Designing a nanobody against a Symploca SPOR domain

The target is a SPOR domain-containing protein from an unclassified Symploca: MNELERQVYLQRLCPWCLIKPLPNMQRTVVGRFRTQNDAEGHMRALHSLMPTNNYIVVFDPAPNQGETSL

The starting nanobody, numbered sequentially rather than by an antibody scheme: QVQLQESGGGLVQAGGSLTLSCAVSGLIGRIVAMGWFRQAPGKEREFVAAIFRSDGITYYTDSVKGRFTISRDNAKNTVFLQMNSLKPEDTAVYYCAAVLEIYDERLGRYILELYWGQGTQVTVSS

Modelled complex:
């Protein structure tokens, strides 16, 4: 399995994507989760830790940018 | 009353290692996540790492990825930060943080609250 195929496969397993929006309509993927509940639980706790950061959960089964730091 | 007690800070040469630990006592709710922040002189406090209690998923700031490892001992309500390949720019006061889920009687629901330790100094000499 090549790298592109592996990335698509992993993204389909964990389609619930936790996003930190950045300026200029850019975004950073913080993590991916199998369920919406897990993604939203992480979103709420990360917001508690860093209340000035906006986090959102989106359903994103298509390939996207790799994970970055919080 | 919830208390977070850090230990393990100190003075170390660049390239060295330290392990920080933090234990939570006086729980009034369930721990959701624990983590570490740091504040260097003249800078704002910044996130370093966090670990979620239930699934063990971890998060790191970019500048520490590959050098720092966060881990937990759920039975002891303790979090650890293994810091390797330390650099002078890692010099800071390191604060333990815990996110607890507690029942808020005023709102009639569970809420998340953040608790802080008092900090431990890490100094990395060149």
């Amino acid at each position: 399995m090549n790298e592109l195929e592996r990335q698509v496969y992993l993204q389909r397993l964990c389609p619930w994507c936790l996003i930190k929006p950045l300026p200029n309509m850019q975004r950073t993927v913080v993590g991916r989760f199998r369920t919406q509940n897990d993604a939203e639980g992480h979103m709420r706790a990360l917001h508690s830790l860093m209340p000035t950061n906006n986090y959102i959960v989106v359903f994103d089964p298509a390939p996207n940018q790799g994970e970055t730091s919080l | 009353q919830v208390q977070l007690q850090e230990s393990g800070g100190g003075l170390v040469q660049a390239g060295g290692s330290l392990t920080l630990s933090c234990a939570v006592s006086g729980l009034i709710g369930r721990i959701v996540a624990m983590g570490w922040f740091r504040q260097a002189p003249g800078k704002e406090r910044e996130f370093v790492a966090a670990i979620f209690r239930s699934d063990g998923i971890t998060y790191y700031t970019d500048s520490v990825k590959g050098r720092f490892t966060i881990s937990r001992d759920n039975a002891k309500n303790t979090v650890f930060l293994q810091m390797n390949s330390l650099k002078p720019e890692d010099t800071a006061v390191y604060y333990c943080a815990a996110v607890l889920e507690i029942y808020d009687e005023r709102l009639g629901r569970y809420i998340l609250e953040l608790y802080w330790g008092q900090g431990t100094q890490v100094t990395v000499s060149s």

None of these binders has been made or tested, and all structures and binding effects are predictions.

Round 1. The A50F+F52L+A97V+L112F variant and the starting design, our first baseline, are predicted to bind about equally. True or false?

Result: False; predicted binding is far worse. Binder F52 in CDR2 rests on the target's helical H42, A45 and L46, and L112 in CDR3 on target R44 and A45. Both mutated alanines only graze target L49. The variant finds no reliable pose, perhaps because three larger side chains crowd the helix while the fourth gives up its ring.

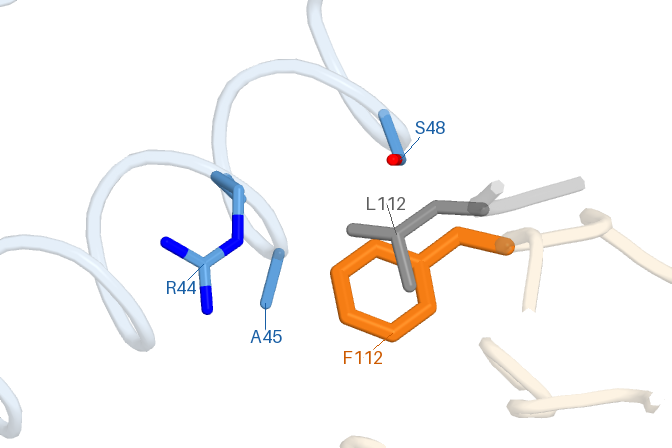
L112F beside target R44, A45 and S48, with the old side chain gray, the new one orange and target residues blue. These views use one predicted model apiece and draw its polar contacts as dashes; only those that persist from model to model count as bonds in the text.

Round 2. How does I57R+Y59N affect the predicted favourability of binding?

Result: It falls steeply. In CDR2, I57 lies against target F33 and H42, while Y59 covers target V30, H42 and L46 and hydrogen-bonds to that histidine. No dependable pose emerges. A charge and a short amide are probably poor partners for this largely hydrophobic patch between strand and helix.

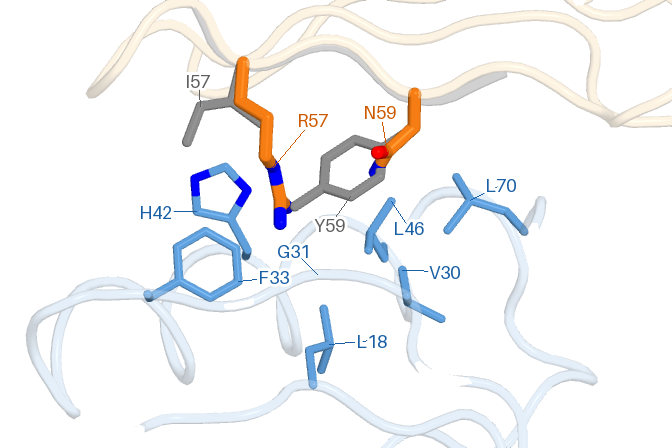
Y59N and I57R laid onto the baseline pose, near target V30, F33, H42 and L46.

Round 3. Suppose we can only afford variants predicted to improve binding. Does F52Q+I57M qualify?

Result: It doesn't; predicted binding drops sharply, and the binder's placement becomes uncertain. Methionine keeps position 57 hydrophobic, so the likelier cost is a polar glutamine replacing the ring over target H42, A45 and L46, though the pair cannot be separated.

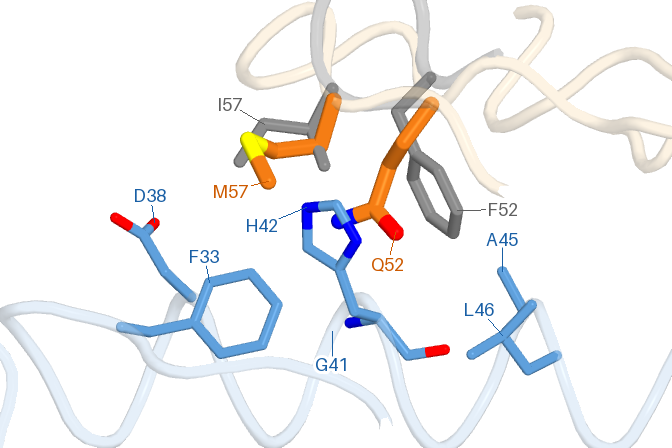
F52Q and I57M laid onto the baseline pose, near target F33, H42, A45 and L46.

Round 4. F52G+D55Y+Y59A+L112N leaves predicted binding about where it was. True or false?

Result: False; it is much weaker, with no trustworthy pose. Glycine and alanine remove both rings flanking target H42, and CDR2's D55, which hydrogen-bonds to that histidine, is replaced too. Asparagine turns the contact at 112 polar. Plausibly too little packing surface survives.

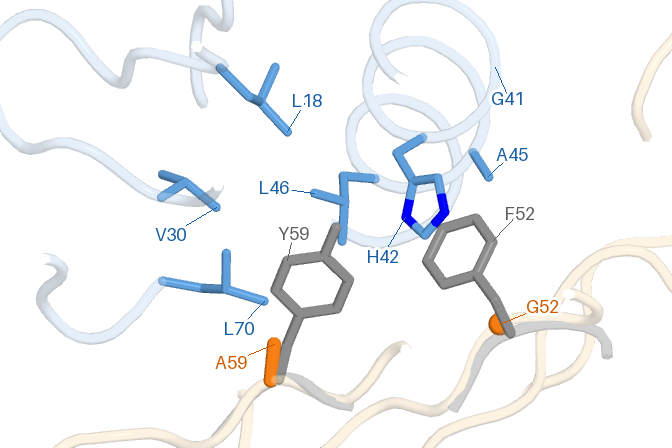
Y59A and F52G laid onto the baseline pose, near target V30, H42, A45 and L46.

Round 5. What does V32R+F52Y+D55Y+L114F do to the computed favourability of binding?

Result: It goes down a long way. In the baseline, V32 in CDR1 just brushes target A45, and L114 in CDR3 leans on target L49. Every replacement is larger, and the carboxylate facing target H42 disappears. Crowding is a reasonable guess, but there is no settled pose to check it against.

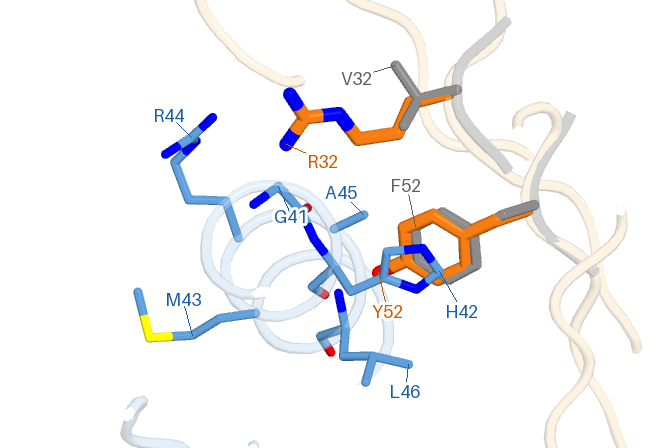
F52Y and V32R laid onto the baseline pose, near target H42, R44, A45 and L46.

Round 6. If we pay only for predicted gains, is A50E+V99D worth buying?

Result: No; modelled binding is far poorer, and no convincing pose appears. Binder A50 sits at the edge of target L49, and V99 in CDR3 presses on target S48 and L49. Burying carboxylates beside a leucine would strip their water with little in return, which may explain the loss.

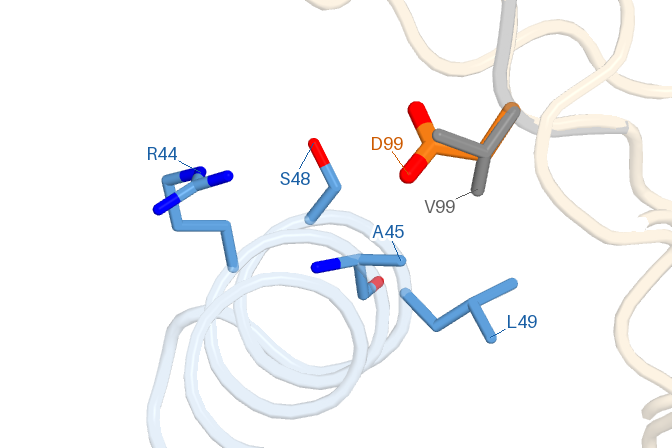
V99D laid onto the baseline pose, near target R44, A45, S48 and L49.

Round 7. I57T+Y59L+V99Q+L112T should bind about as well as the baseline in the model. True or false?

Result: False; it is predicted to bind far worse and has no clear placement. Hydrophobic contacts with target F33, L49 and A45 all pass to more polar side chains, which probably weakens the packing. Leucine at 59 stays hydrophobic and cannot be judged in this company.

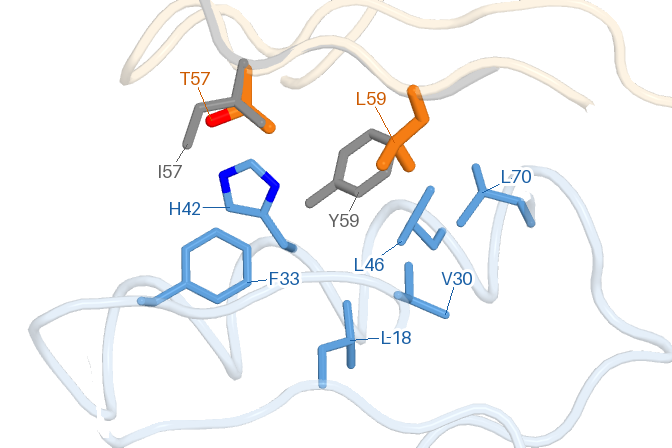
Y59L and I57T laid onto the baseline pose, near target V30, F33, H42 and L46.

Round 8. Which way does F52T+I57L+L112F+L114A move predicted binding?

Result: Far down, again without a reliable pose. Threonine offers target H42, A45 and L46 much less surface than phenylalanine, and alanine shortens the reach to target L49. Those losses may outweigh anything offered by the hydrophobic swaps at 57 and 112.

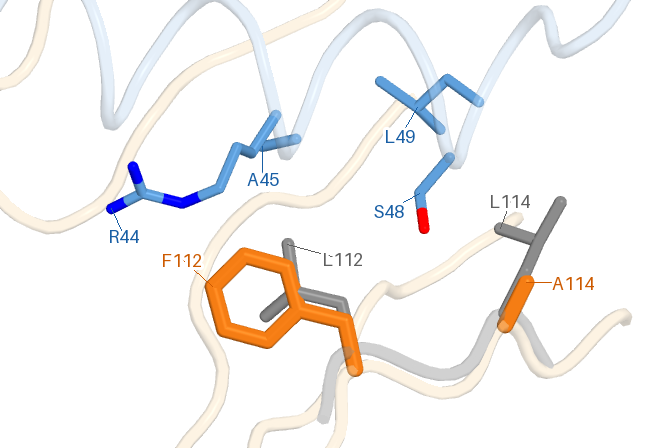
L112F and L114A laid onto the baseline pose, near target R44, A45, S48 and L49.

Round 9. Our budget covers only predicted improvements. Does L114R qualify?

Result: It qualifies; predicted binding rises greatly, and this becomes the baseline. Leucine simply packed against target L49. Arginine keeps that contact, reaches target P51 in the following loop, and hydrogen-bonds to the backbone of L49. Its long aliphatic stem and donor tip seem well suited to a helix end, where backbone carbonyls are often free. Here a single mutation can take the credit.

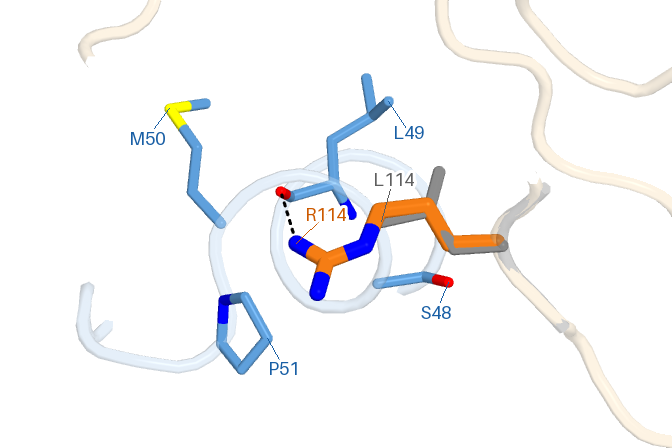
L114R beside target S48, L49, M50 and P51.

Round 10. Adding F52S+D55Q+I57K+L112I makes little difference to predicted binding. True or false?

Result: False; the prediction is far worse, with no firm pose even though R114 is present. Serine removes the ring on the target helix, lysine brings charge to target F33, and glutamine alters the hydrogen-bond partner of target H42. These look more disruptive than the change of branching at 112.

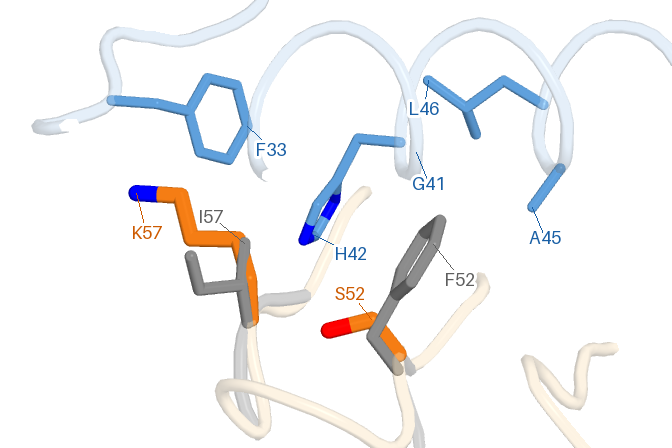
F52S and I57K laid onto the baseline pose, near target F33, H42, A45 and L46.

Round 11. How does the predicted favourability of binding respond to S54R+Y59I?

Result: It goes up, and both mutations are carried forward. Isoleucine keeps the packing on target V30 and L46 but gives up tyrosine's contact and hydrogen bond with H42. Binder I57 trades target H42 for V30, and binder L112 picks up target S48. A compact hydrophobe may let the surfaces settle better. Position 54 in CDR2 has no steady contact before or after, so its share is unclear.

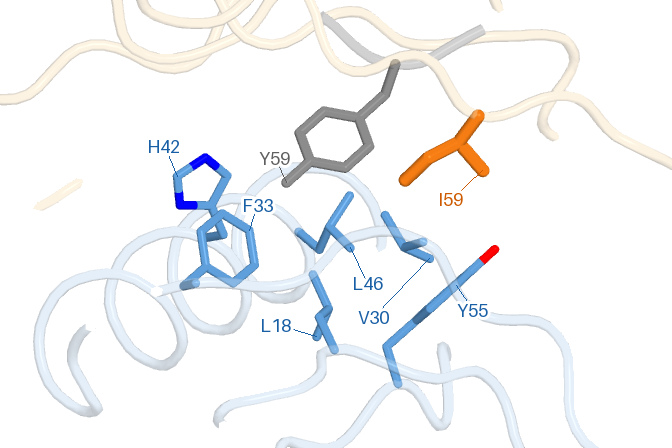
Y59I beside target V30, H42, L46 and Y55.

Round 12. Does A33V+F52W+R53L+Y110P earn a place if we fund only predicted gains?

Result: It does; modelled binding improves, and all four join the baseline. In CDR1, V33 reaches target A45 and L49, where alanine made no steady contact. W52 keeps target H42 and L46, exchanges A45 for the strand residues L18 and V30, and hydrogen-bonds to the backbone of H42, as an indole can and a phenyl ring cannot.

Binder V32 now meets target A45, although framework F37 loses target M50 and R114 loses target P51. Positions 53 and 110 stay without steady contacts. The new packing is a plausible cause, but no mutation is isolated.

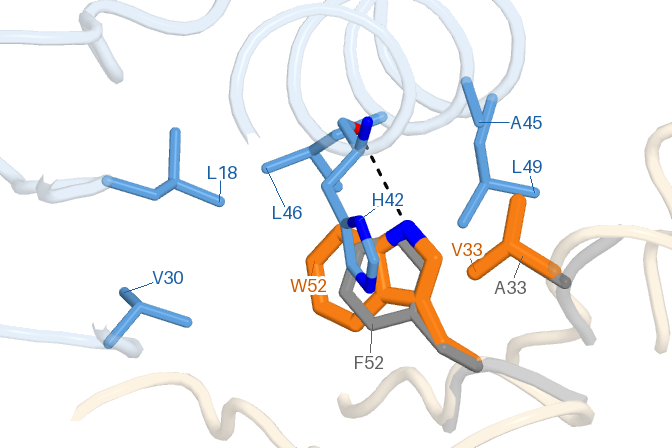
F52W and A33V beside target L18, V30, H42, A45, L46 and L49.

Round 13. W52D+I59Y and the baseline are expected to bind about equally. True or false?

Result: False; expected binding is far weaker, and the pose shifts. Aspartate abandons tryptophan's site for a salt bridge with target K20 and contact with M50. Tyrosine leaves target V30, L46 and Y55 to touch M50 and hydrogen-bond with K20 and N53. Binder V32 and V33 both lose target A45. The new polar bonds apparently cannot repay the lost hydrophobic fit.

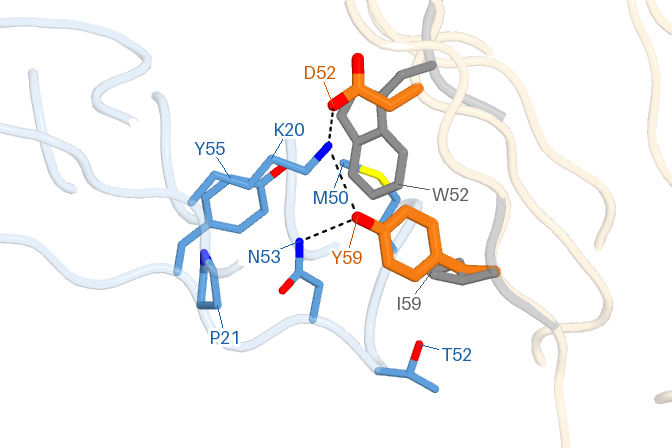
I59Y and W52D with the old binder laid onto the new pose, near target K20, M50, N53 and Y55.

Round 14. What happens to the computed favourability of binding with D55S+A97F?

Result: It drops heavily. Serine preserves the hydrogen bond to target H42, and F97 in CDR3 packs on target L49, which alanine only skimmed. Yet binder V32 and V33 lose target A45, and W52 swaps target L18 for A45. The added ring may wedge the surfaces out of register, though losing aspartate's charge could also matter.

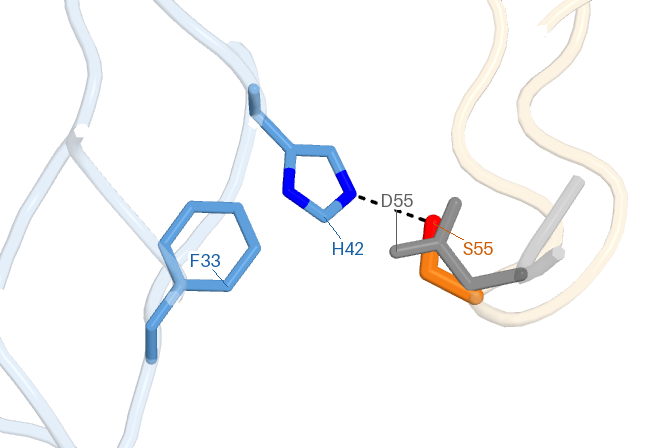
D55S beside target F33 and H42.

Round 15. With money only for predicted improvements, do we order V33T+A50I+D55K+V99T?

Result: We don't; predicted binding is much worse, with no dependable pose. The threonines put hydroxyls where two valines meet target L49, isoleucine adds bulk beside that leucine, and lysine reverses the charge facing target H42. Any of these could be responsible.

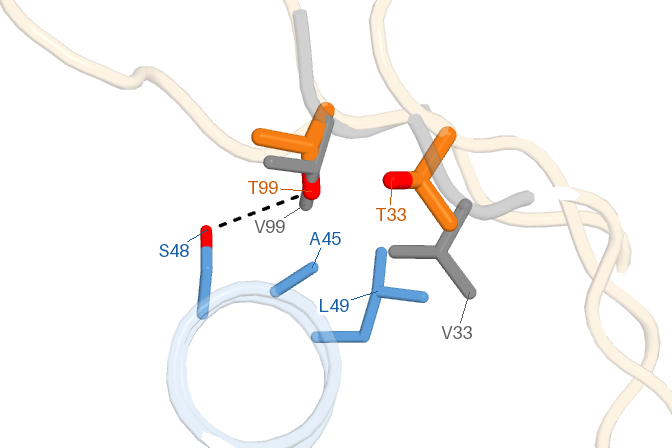
V99T and V33T beside target A45, S48 and L49.

Round 16. G35L+A50V+R54A+L112Y roughly matches the baseline in predicted binding. True or false?

Result: False; it falls far short, and its placement is uncertain. Binder G35 in CDR1 and A50 lie at the fringe of target L49, so enlarging them may crowd it. In the current baseline R54 forms a salt bridge with target D38, which alanine cannot make. Tyrosine also enlarges the side chain against target R44 and S48.

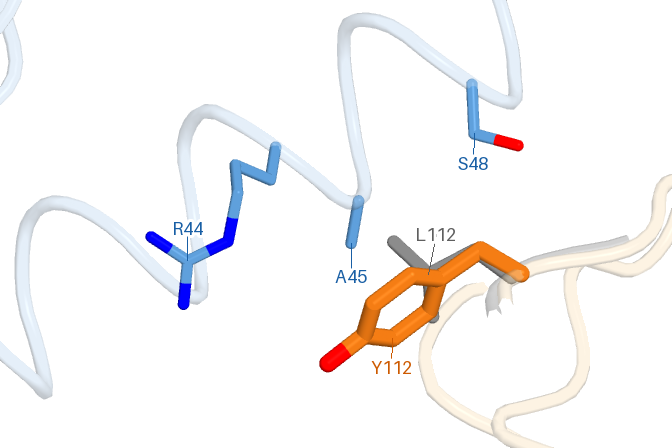
L112Y laid onto the baseline pose, near target R44, A45 and S48.

Round 17. How is predicted binding affected by I59Y+L112Y+E113V+R114K?

Result: It goes down sharply, and the contacts explain little. Y59 still meets target V30, L46 and Y55, Y112 adds target A45, and K114 keeps the packing and backbone bond at target L49. Position 113 loses only a glancing touch on target S48. Subtler costs may accumulate: binder V32, W52 and I57 lose target A45, L18 and V30 respectively, and binder D55 approaches the like charge of target D38.

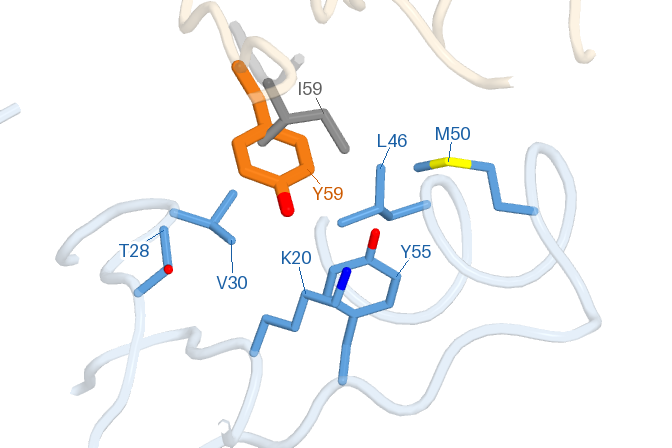
I59Y beside target V30, L46, M50 and Y55.

Round 18. Would I59N+L112M pass if only predicted gains were funded?

Result: It wouldn't; modelled binding declines a great deal. Asparagine hydrogen-bonds to target Y55 and still touches V30, but lets go of L46. Methionine trades target R44 for A45, and binder I57 loses target V30. As in round 2, an amide at 59 seems a poor substitute for hydrophobic cover, although neither round tests it alone.

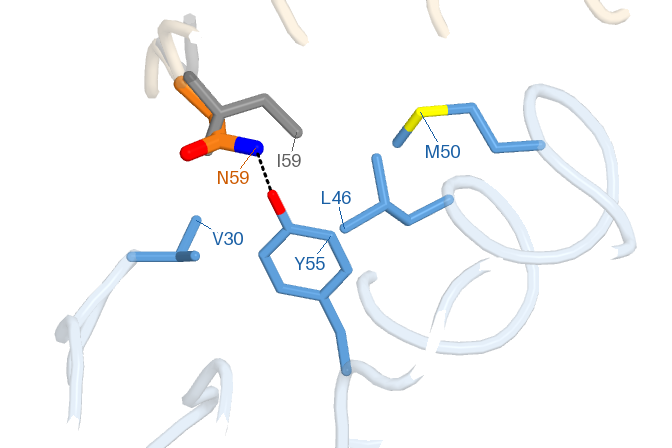
I59N beside target V30, L46, M50 and Y55.

Round 19. The I57W+R114Q variant is predicted to bind about as well as the baseline. True or false?

Result: False; predicted binding is worse, so the baseline stands. W57 extends isoleucine's contacts with target V30 and F33 to L18, G31 and H42, but binder W52 loses L18 and its backbone bond to H42, suggesting that the rings compete. Glutamine at 114 bonds to the backbone of target S48 and gives up L49 altogether. Binder D55 again nears target D38.

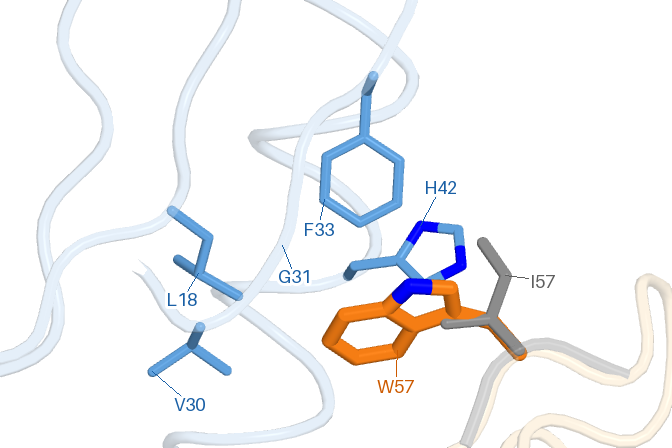
I57W with the old binder laid onto the new pose, near target L18, V30, G31, F33 and H42.

The best design comes from round 12 and carries A33V+F52W+R53L+S54R+Y59I+Y110P+L114R. It is predicted to bind far better than the start, with a confidently modelled interface.

Its sequence: QVQLQESGGGLVQAGGSLTLSCAVSGLIGRIVVMGWFRQAPGKEREFVAAIWLRDGITIYTDSVKGRFTISRDNAKNTVFLQMNSLKPEDTAVYYCAAVLEIYDERLGRPILERYWGQGTQVTVSS

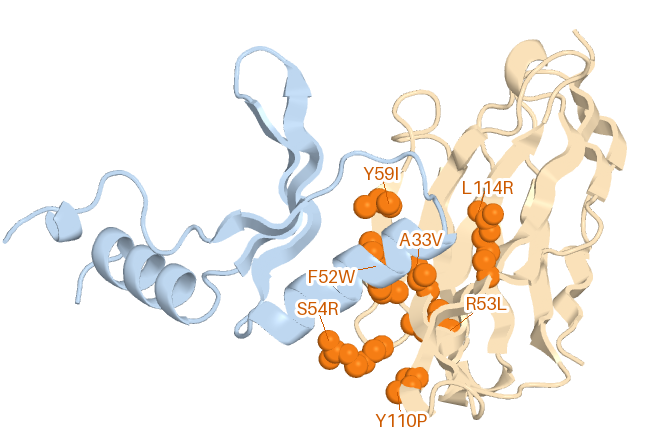
The final complex, with the target pale blue, the binder pale orange and side chains that differ from the start as orange spheres.

So what does this target want? The predictions favour hydrophobic cover along its helix and neighbouring strands. In CDR2, that means tryptophan at 52, spanning target L18, V30, H42 and L46, with compact isoleucines at 57 and 59 around target V30. Binder V32, V33, V99 and L112 supply aliphatic packing along target R44, A45, S48 and L49, while framework F37 and F47 meet target L49 and M50.

They also favour a few well-placed polar groups. Arginine at 114, bonded to the backbone of target L49, has the clearest support. Binder R54 pairs with target D38, and binder D55 hydrogen-bonds to target H42.

They disfavour small or polar replacements at 52, polar groups at 57, 59 and 99, and extra bulk at 35, 50 and 97, where target L49 appears to need room. These warnings come from combined mutations, so they are less certain for any one position.